The binder covered a broad patch of the tail tube protein, where acidic loops surround a few exposed aromatic and aliphatic side chains. It was a 69-residue minibinder of two helices joined by a loop.

Target sequence: MGQNAEFARIYGGDSDAIYLAPIGSTKPTTINADPAAAYEDVGWLHSDGVTEAATGSKTEIRGHQGNGVVRTRVEGGGTTIAFIALEDKAQTRELRYHVKTDATAAGVRTETRSPGQRVSPRAAVIDFFDADDETVKERWIIDRLEIVPDGDRVYVNSDIAGFPFIGQIIGDYTVLSTDLENPAVTP

Starting binder: SREEYKEQLRYLIRQTKRRLATIARDQPSTLAYMPPKGRPAYRKMARERQRRLRRKLRKAQRRLRRAQQ

Here is the predicted structure of the unmutated complex.
Amino acid sequence: MGQNAEFARIYGGDSDAIYLAPIGSTKPTTINADPAAAYEDVGWLHSDGVTEAATGSKTEIRGHQGNGVVRTRVEGGGTTIAFIALEDKAQTRELRYHVKTDATAAGVRTETRSPGQRVSPRAAVIDFFDADDETVKERWIIDRLEIVPDGDRVYVNSDIAGFPFIGQIIGDYTVLSTDLENPAVTP
Amino acid sequence: SREEYKEQLRYLIRQTKRRLATIARDQPSTLAYMPPKGRPAYRKMARERQRRLRRKLRKAQRRLRRAQQ
């Protein structure tokens, strides 16, 4: 029995979620715990969901006596998270732009922005749900995700702008997942 | 386990309710900020998302009720 399980099919449930908080915020320890209030829900994500990718380079060290590969190492690697946020709110604007001040008075919002690209470090909790069964999921708990804009704002169907982002995971991170081979038993 | 399955459903229910409340709370300011040309498309997308979230909420609630029997 051959199985053609594609990694993307396990993730991409319509309920996928990204929660972002200041670095050092208290993180959840279980797969179903509500993230602490400091973890703000990014909200609506583009239907392409959340994309994970490994990055890195490969160096081959060849032996003296032929064309055999003696050693392969991965250098400069890492894991990135790409997503398109569809909500235009303070959180997404702060990730997209270098916002210096943001105030509302008499129904008018005033933002002062500096030019230039912004790197936004955040603690993150990411829930990836199975597309067919939303009780099957993974939760990624990331102490440091360094987020940058990933291109121009994207308009989807008649000028709705999305905010594309990519984040580099820094350091170790924890993945909690539903155990499909050993479903949890009643204690 | 059956209890952990129920906890996942309770989490889905809480998450979905929060998202519905957030859409309702934030929509007026989002529309006010948005260029007028994009408002009709945003309203359509928001209604479609609310419909999907309500369907998910009802499905999760039914599954939880069955699991509690």
């Amino acid at each position: 029995m051959g199985q053609n399980a594609e990694f993307a099919r396990i993730y991409g449930g319509d309920s996928d979620a990204i929660y972002l908080a200041p670095i050092g915020s208290t993180k959840p320890t279980t797969i179903n715990a509500d993230p602490a209030a400091a973890y703000e829900d990014v909200g609506w994500l583009h239907s392409d969901g959340v994309t994970e990718a490994a990055t890195g380079s490969k160096t081959e060290i060849r032996g003296h006596q032929g064309n055999g590969v003696v050693r392969t190492r991965v250098e400069g690697g890492g894991t990135t998270i790409a997503f398109i946020a569809l909500e235009d709110k303070a959180q997404t604007r702060e990730l997209r732009y270098h916002v210096k001040t943001d105030a509302t008075a008499a129904g008018v919002r005033t933002e002062t922005r500096s030019p230039g690209q912004r790197v936004s470090p955040r603690a993150a909790v990411i829930d990836f749900f199975d597309a067919d069964d939303e009780t099957v999921k993974e939760r990624w708990i990331i102490d440091r995700l360094e987020i940058v804009p990933d291109g121009d704002r994207v308009y989807v169907n008649s000028d709705i702008a999305g905010f594309p982002f990519i984040g580099q995971i820094i350091g170790d991170y924890t993945v909690l997942s539903t155990d499909l081979e050993n479903p949890a038993v009643t204690p | 386990s059956r209890e952990e399955y129920k906890e996942q459903l309770r989490y889905l229910i809480r998450q979905t309710k929060r998202r519905l409340a957030t859409i309702a709370r934030d929509q007026p300011s989002t529309l006010a900020y948005m260029p007028p040309k994009g408002r009709p498309a945003y309203r359509k997308m928001a209604r479609e998302r609310q419909r999907r979230l309500r369907r998910k909420l009802r499905k999760a609630q039914r599954r939880l009720r069955r699991a509690q029997q």

At the outset, the binder's first helix ran past target Y19, D34, D41 and F129, while its second lay against target W44 and I160 and reached the acidic D14, D133 and E134. The structures and binding effects described here are computed estimates, and none was measured.

## Round 1: P35S

P35S was predicted to be tolerated, with essentially no change in affinity. Neither proline nor serine held a steady target contact from this position in the binder's loop, which probably explains the indifference. The starting binder remained the working design.

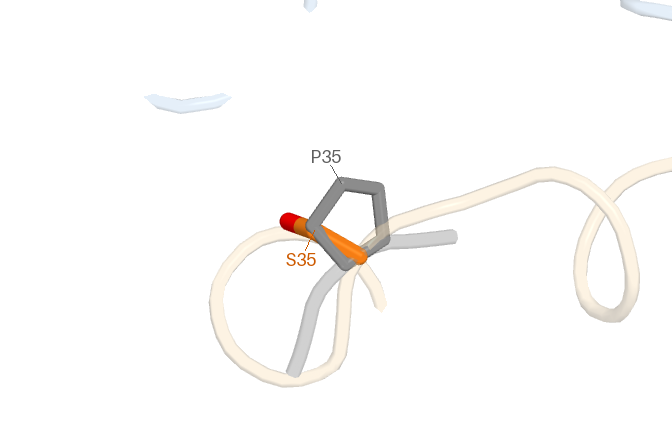
P35S, with no target residue near enough to draw; in the close-ups, old side chains are gray, new ones orange and target residues blue. Only one of the repeated predictions is pictured each time, with dashes for its possible hydrogen bonds; a bond that most other predictions lack is treated as absent in the text.

## Round 2: Y5D/Y11R/A41Y

With Y5D/Y11R/A41Y, predicted affinity fell sharply. On the first helix, Y5 had rested on target T135, and Y11 had lain against target N32 while hydrogen bonding to D127 and R139. On the second, A41 had touched target I160. The variant could not be placed reliably, so its contacts are unknown. An arginine beside target K137 and R139 might be repelled, but any of the substitutions could have contributed.

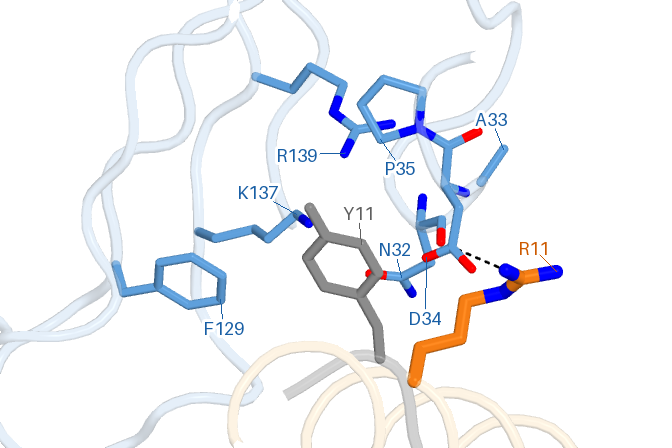
Y11R among target residues including N32, D34, F129, K137 and R139.

## Round 3: E7A

E7A left computed binding about where it was. Glutamate and alanine alike only grazed target N32 from the first helix, so little seemed to depend on this side chain. The substitution was not kept.

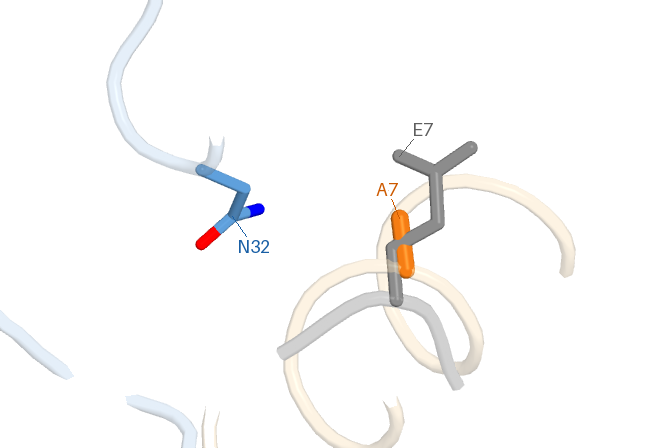
E7A beside target N32.

## Round 4: L12I/Q15M/T30E/R63E

L12I/Q15M/T30E/R63E was expected to reduce affinity. In the first helix, L12 had leaned on target F129 and E134, Q15 had hydrogen bonded to target Y19, and T30 had skimmed target D88. R63, on the second helix, had formed a salt bridge with target D133. No dependable binding mode emerged, though placing both new glutamates near aspartates was a plausible liability.

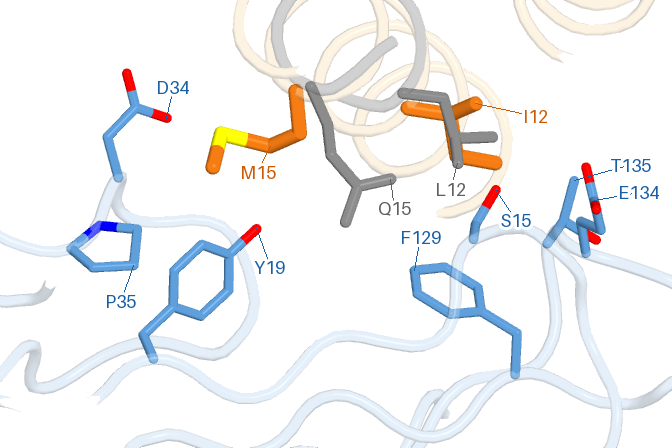
Q15M and L12I near target S15, Y19, F129 and E134.

## Round 5: E7D/R18A/R19L

Computed binding went down steeply with E7D/R18A/R19L. E7 had been peripheral, but R18 had paired with target D34, and R19 with target D41 as well as the backbone of D16. The variant's position on the target was uncertain. Stripping positive charge from a helix facing these carboxylates seems the likeliest cause.

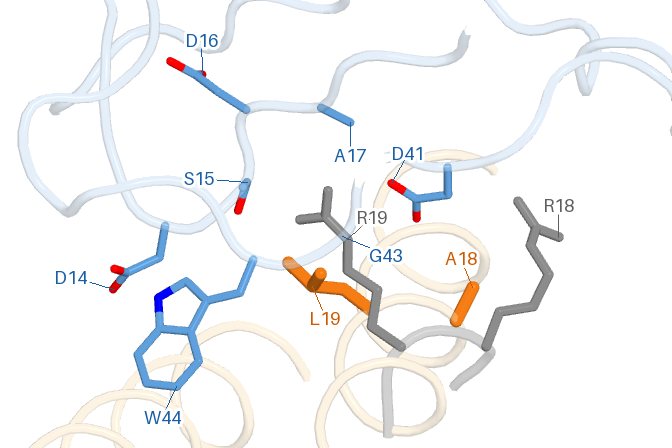
R19L and R18A near target D16, D41, G43 and W44.

## Round 6: R49E

R49E was predicted to be strongly advantageous, and it gave the new working design. Both side chains lay against target W44 from the second helix. The gains appeared on the first helix, where R18 hydrogen bonded to target Y19, R19 met target G43 and Y11 reached target K137, while binder E4 left target A184. Reversing one charge may have let the arginine-rich binder settle differently, but the local contacts do not explain so large an effect.

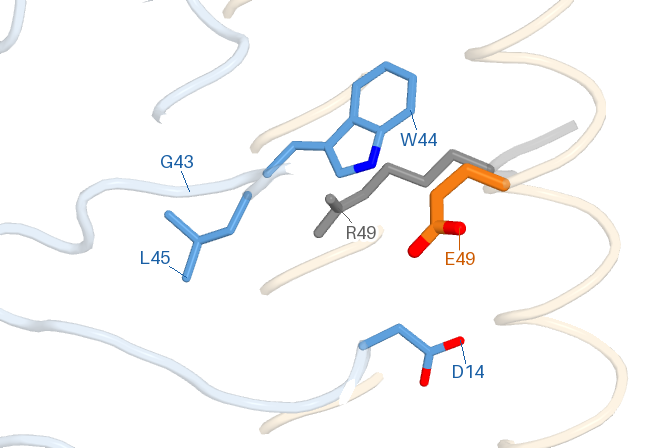
R49E with target D14, G43, W44 and L45.

## Round 7: S1E/R18K/A41F

S1E/R18K/A41F lowered predicted affinity substantially. The binder's first residue stayed at the fringe, near target A184 and V185. F41 spread across target N157 to I160, where alanine had touched only S158. K18, however, held no steady contact, whereas arginine had engaged target Y19 and D34. This suggests that position 18 needed the flat, hydrogen-bonding guanidinium group as well as its charge, although the bulk at 41 may also have hurt.

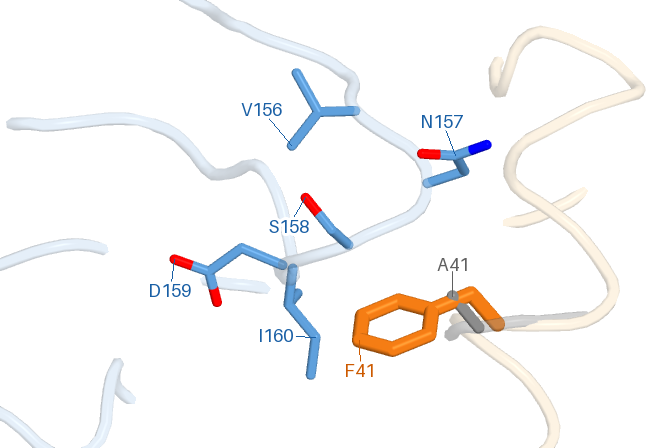
A41F alongside target V156 through I160.

## Round 8: Y5L/T22N/I23K/D26Q

Y5L/T22N/I23K/D26Q, all in the first helix, was predicted to be very damaging. L5 still met target T135, N22 remained marginal near target D41, and K23 still lay on target W44. Q26 stayed against target E87 and K89, shedding both the aspartate's repulsion from the former and its salt bridge to the latter. The contacts gained with R49E disappeared, though others formed. Lysine may suit the indole less well than isoleucine, but no single cause stood out.

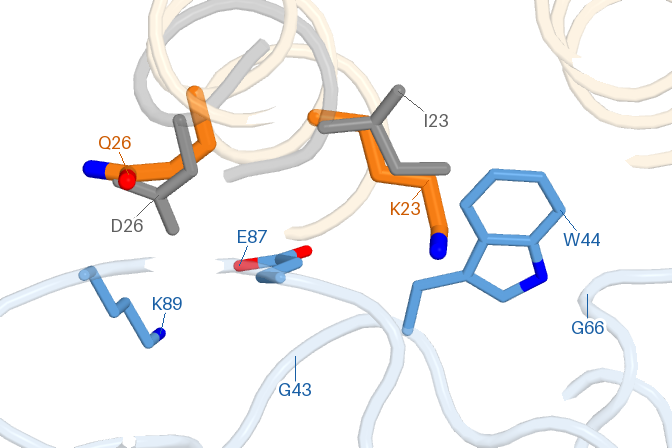
D26Q and I23K near target G43, W44, E87 and K89.

## Round 9: E7A

When E7A was made on the design carrying R49E, predicted affinity fell. Either residue again only brushed target N32, so the contacts offer no explanation. A substitution tolerated in one background need not be tolerated in another.

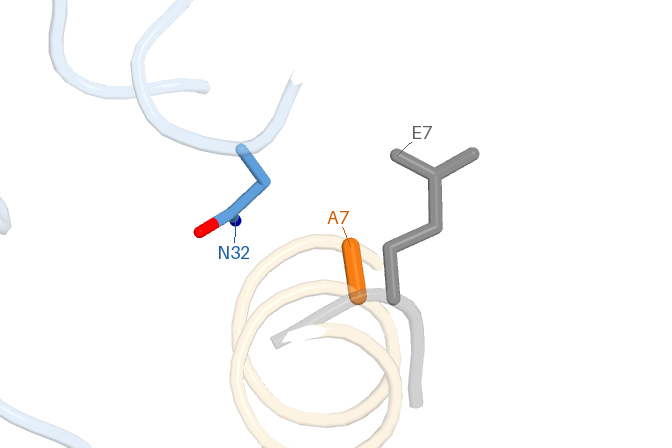
E7A next to target N32.

## Round 10: R18Q/R52Q/A67L

R18Q/R52Q/A67L was expected to reduce affinity greatly. R18 had bridged target Y19 and D34, and R52, on the second helix, had gripped both the carboxylate and the backbone of target D14. A67 had made no lasting contact. The variant found no convincing placement, perhaps because neutral glutamines could not replace the salt bridges.

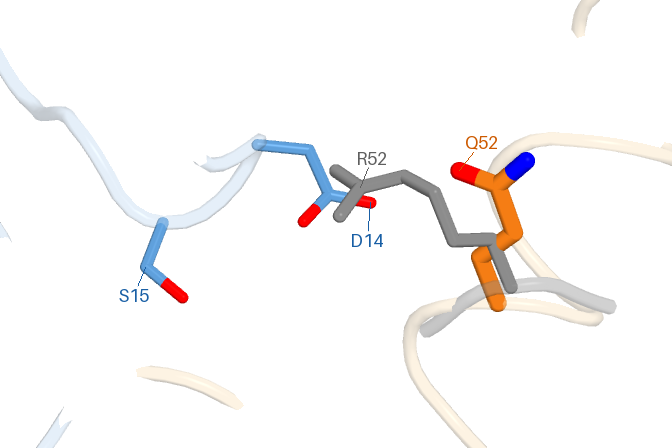
R52Q beside target D14 and S15.

## Round 11: Q8A/Q15L/D26N/K37S

Predicted affinity rose with Q8A/Q15L/D26N/K37S, and all four substitutions were carried forward. L15 gave up glutamine's hydrogen bond to target Y19 and nestled against target S15, A17 and F129, while binder Y11 picked up a hydrogen bond to Y19. N26 traded a salt bridge with target K89 and repulsion from E87 for a hydrogen bond to E87. A8 kept the contact with target T135, and position 37, on the second helix, stayed peripheral. Binder R18 also gained a salt bridge to target D41.

Better nonpolar packing and relief of repulsion are both plausible contributors. Neither was isolated, and the related Q15M and D26Q had appeared in unfavorable combinations.

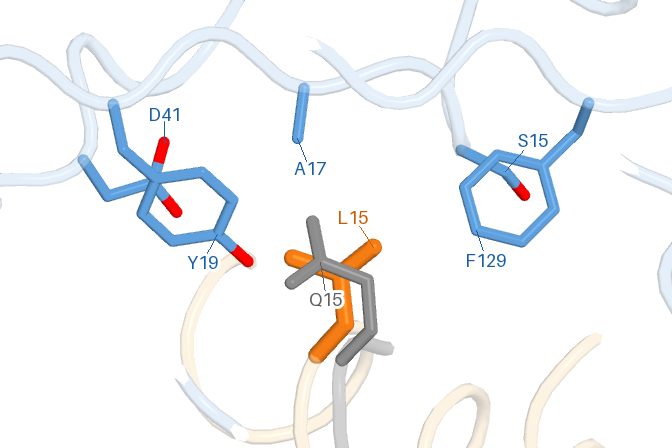
Q15L among target S15, A17, Y19, D41 and F129.

## Round 12: Y11T/R14N/M45T

Computed binding dropped markedly with Y11T/R14N/M45T. Y11 had hydrogen bonded to target Y19, D127 and R139 and packed against F129, whereas threonine reached only the backbone of target N32. N14 lost the arginine's salt bridge to target D34. T45 still touched target W44 and I160, so the shortened side chains on the first helix were the more obvious suspects.

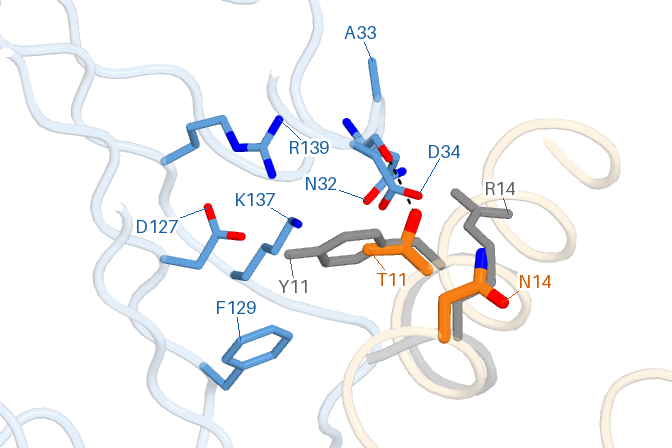
Y11T and R14N facing target N32, D34, D127, F129 and R139.

## Round 13: Y5N/I23L/M34L/L53E

Y5N/I23L/M34L/L53E brought a large fall in predicted affinity. N5 scarcely reached target T135, where tyrosine had covered T135 and A184. L23 kept the contact with target W44, and loop position 34 stayed marginal. E53 put a negative charge near target D14, where leucine had made no steady contact. Binder L15, R19 and T22 also lost contacts, so the cost may have been shared between poorer packing and repulsion.

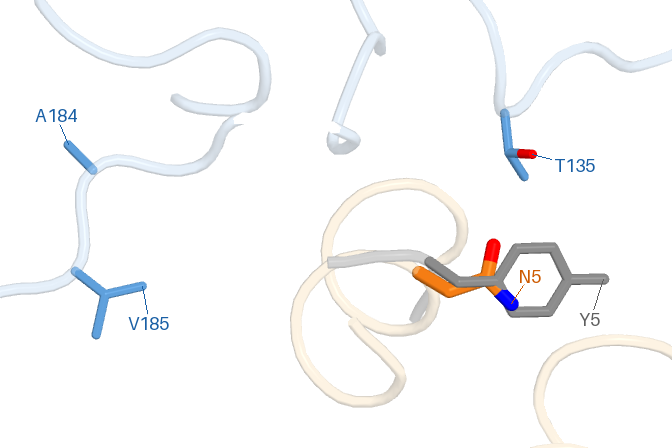
Y5N near target T135, A184 and V185.

## Round 14: M34E/Y42V/M45W

M34E/Y42V/M45W was predicted to be severely damaging. Y42 and M45 had together covered target W44 and I160. In the variant the binder shifted: E34 and V42 had no steady partners, and W45 only grazed target M1, F7 and A8. Shrinking one side chain while enlarging its neighbor probably spoiled the fit to this hydrophobic patch, and contacts on the first helix were lost too.

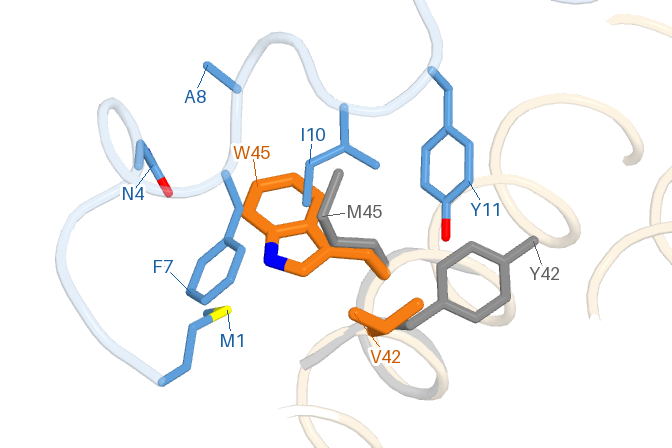
M45W and Y42V near target M1, F7 and A8, with the old binder laid onto the new pose.

## Round 15: L12A/T22D/Y33Q

L12A/T22D/Y33Q was expected to enhance affinity, and it became the working design. All three sat in the first helix. A12 still touched target E134, and Q33 kept target D88 while giving up the tyrosine's contacts with R153 and F163. D22 lost threonine's hydrogen bond to target E87 and came close to the like-charged target D41. Nearby, binder L9 gained target E134, and the backbone of I23 hydrogen bonded to target E87. Smaller side chains may have let the helix seat better, but the contacts do not clearly account for the gain.

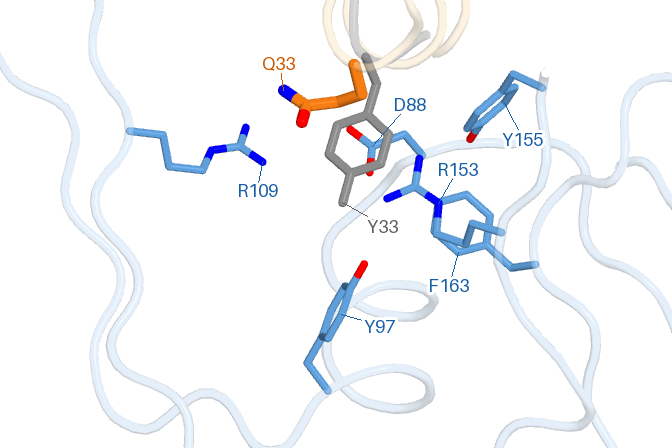
Y33Q near target D88, R153, Y155 and F163.

## Round 16: L9A/Y11S/A60L/A67F

With L9A/Y11S/A60L/A67F, computed binding went down a long way. A9 lost most of leucine's contact with target E134 and T135. S11 reached only target N32, abandoning the tyrosine's hydrogen bonds to Y19, D127 and R139. On the second helix, L60 remained marginal at target E134, and F67 gained target V185. That peripheral contact apparently could not offset the losses on the first helix.

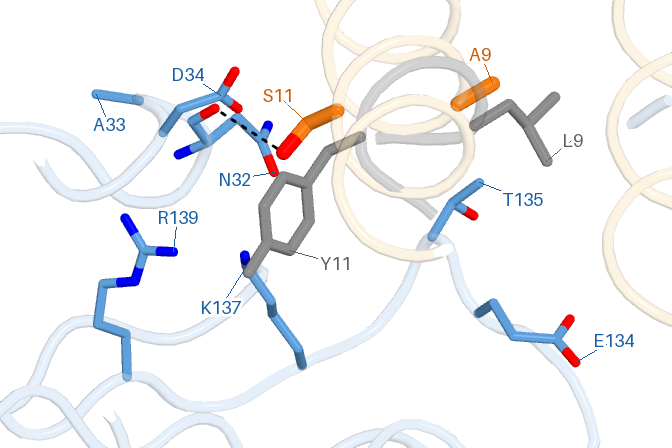
Y11S and L9A near target N32, D34, E134, T135 and R139.

## What the predictions favor

The best design was that of round 15, carrying Q8A/L12A/Q15L/T22D/D26N/Y33Q/K37S/R49E. Its interface was confidently modelled, and its predicted affinity was far above that of the starting binder.

Final binder: SREEYKEALRYAIRLTKRRLADIARNQPSTLAQMPPSGRPAYRKMAREEQRRLRRKLRKAQRRLRRAQQ

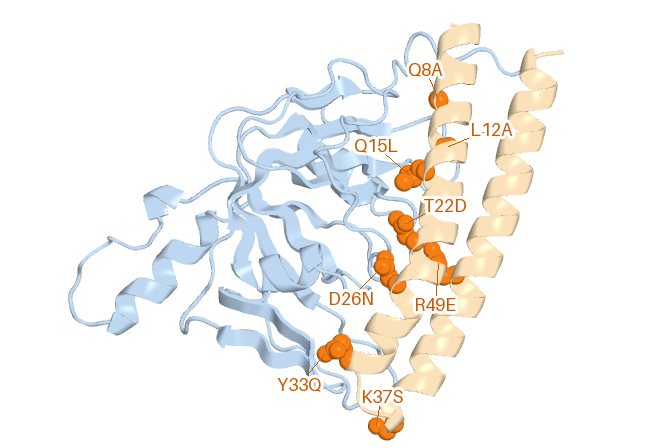
The final complex, with the target pale blue, the binder pale orange and side chains that differ from the start as orange spheres.

On the first helix, the predictions favor tyrosine at 11, whose ring meets target F129 and whose hydroxyl reaches the polar Y19, D127 and R139. They also favor arginines at 14, 18 and 19 facing target D34 and D41, with Y5 and L9 over target T135. Every variant that replaced Y5, Y11 or R18 fared much worse, though always with other substitutions present. Leucine at 15 against target A17 and F129, alanines at 8 and 12, and asparagine at 26 came in favorable combinations.

Target W44 and I160 appear to want well-fitted hydrophobic cover, supplied by binder I23, Y42 and M45, while binder R52 and R63 answer target D14 and D133/E134. Glutamate at 49 was the only substitution shown by itself to raise predicted affinity, so more positive charge is not uniformly helpful even on this acidic surface. The predictions argue against shortening Y11, removing the salt-bridging arginines, or reshaping the side chains over target W44 and I160.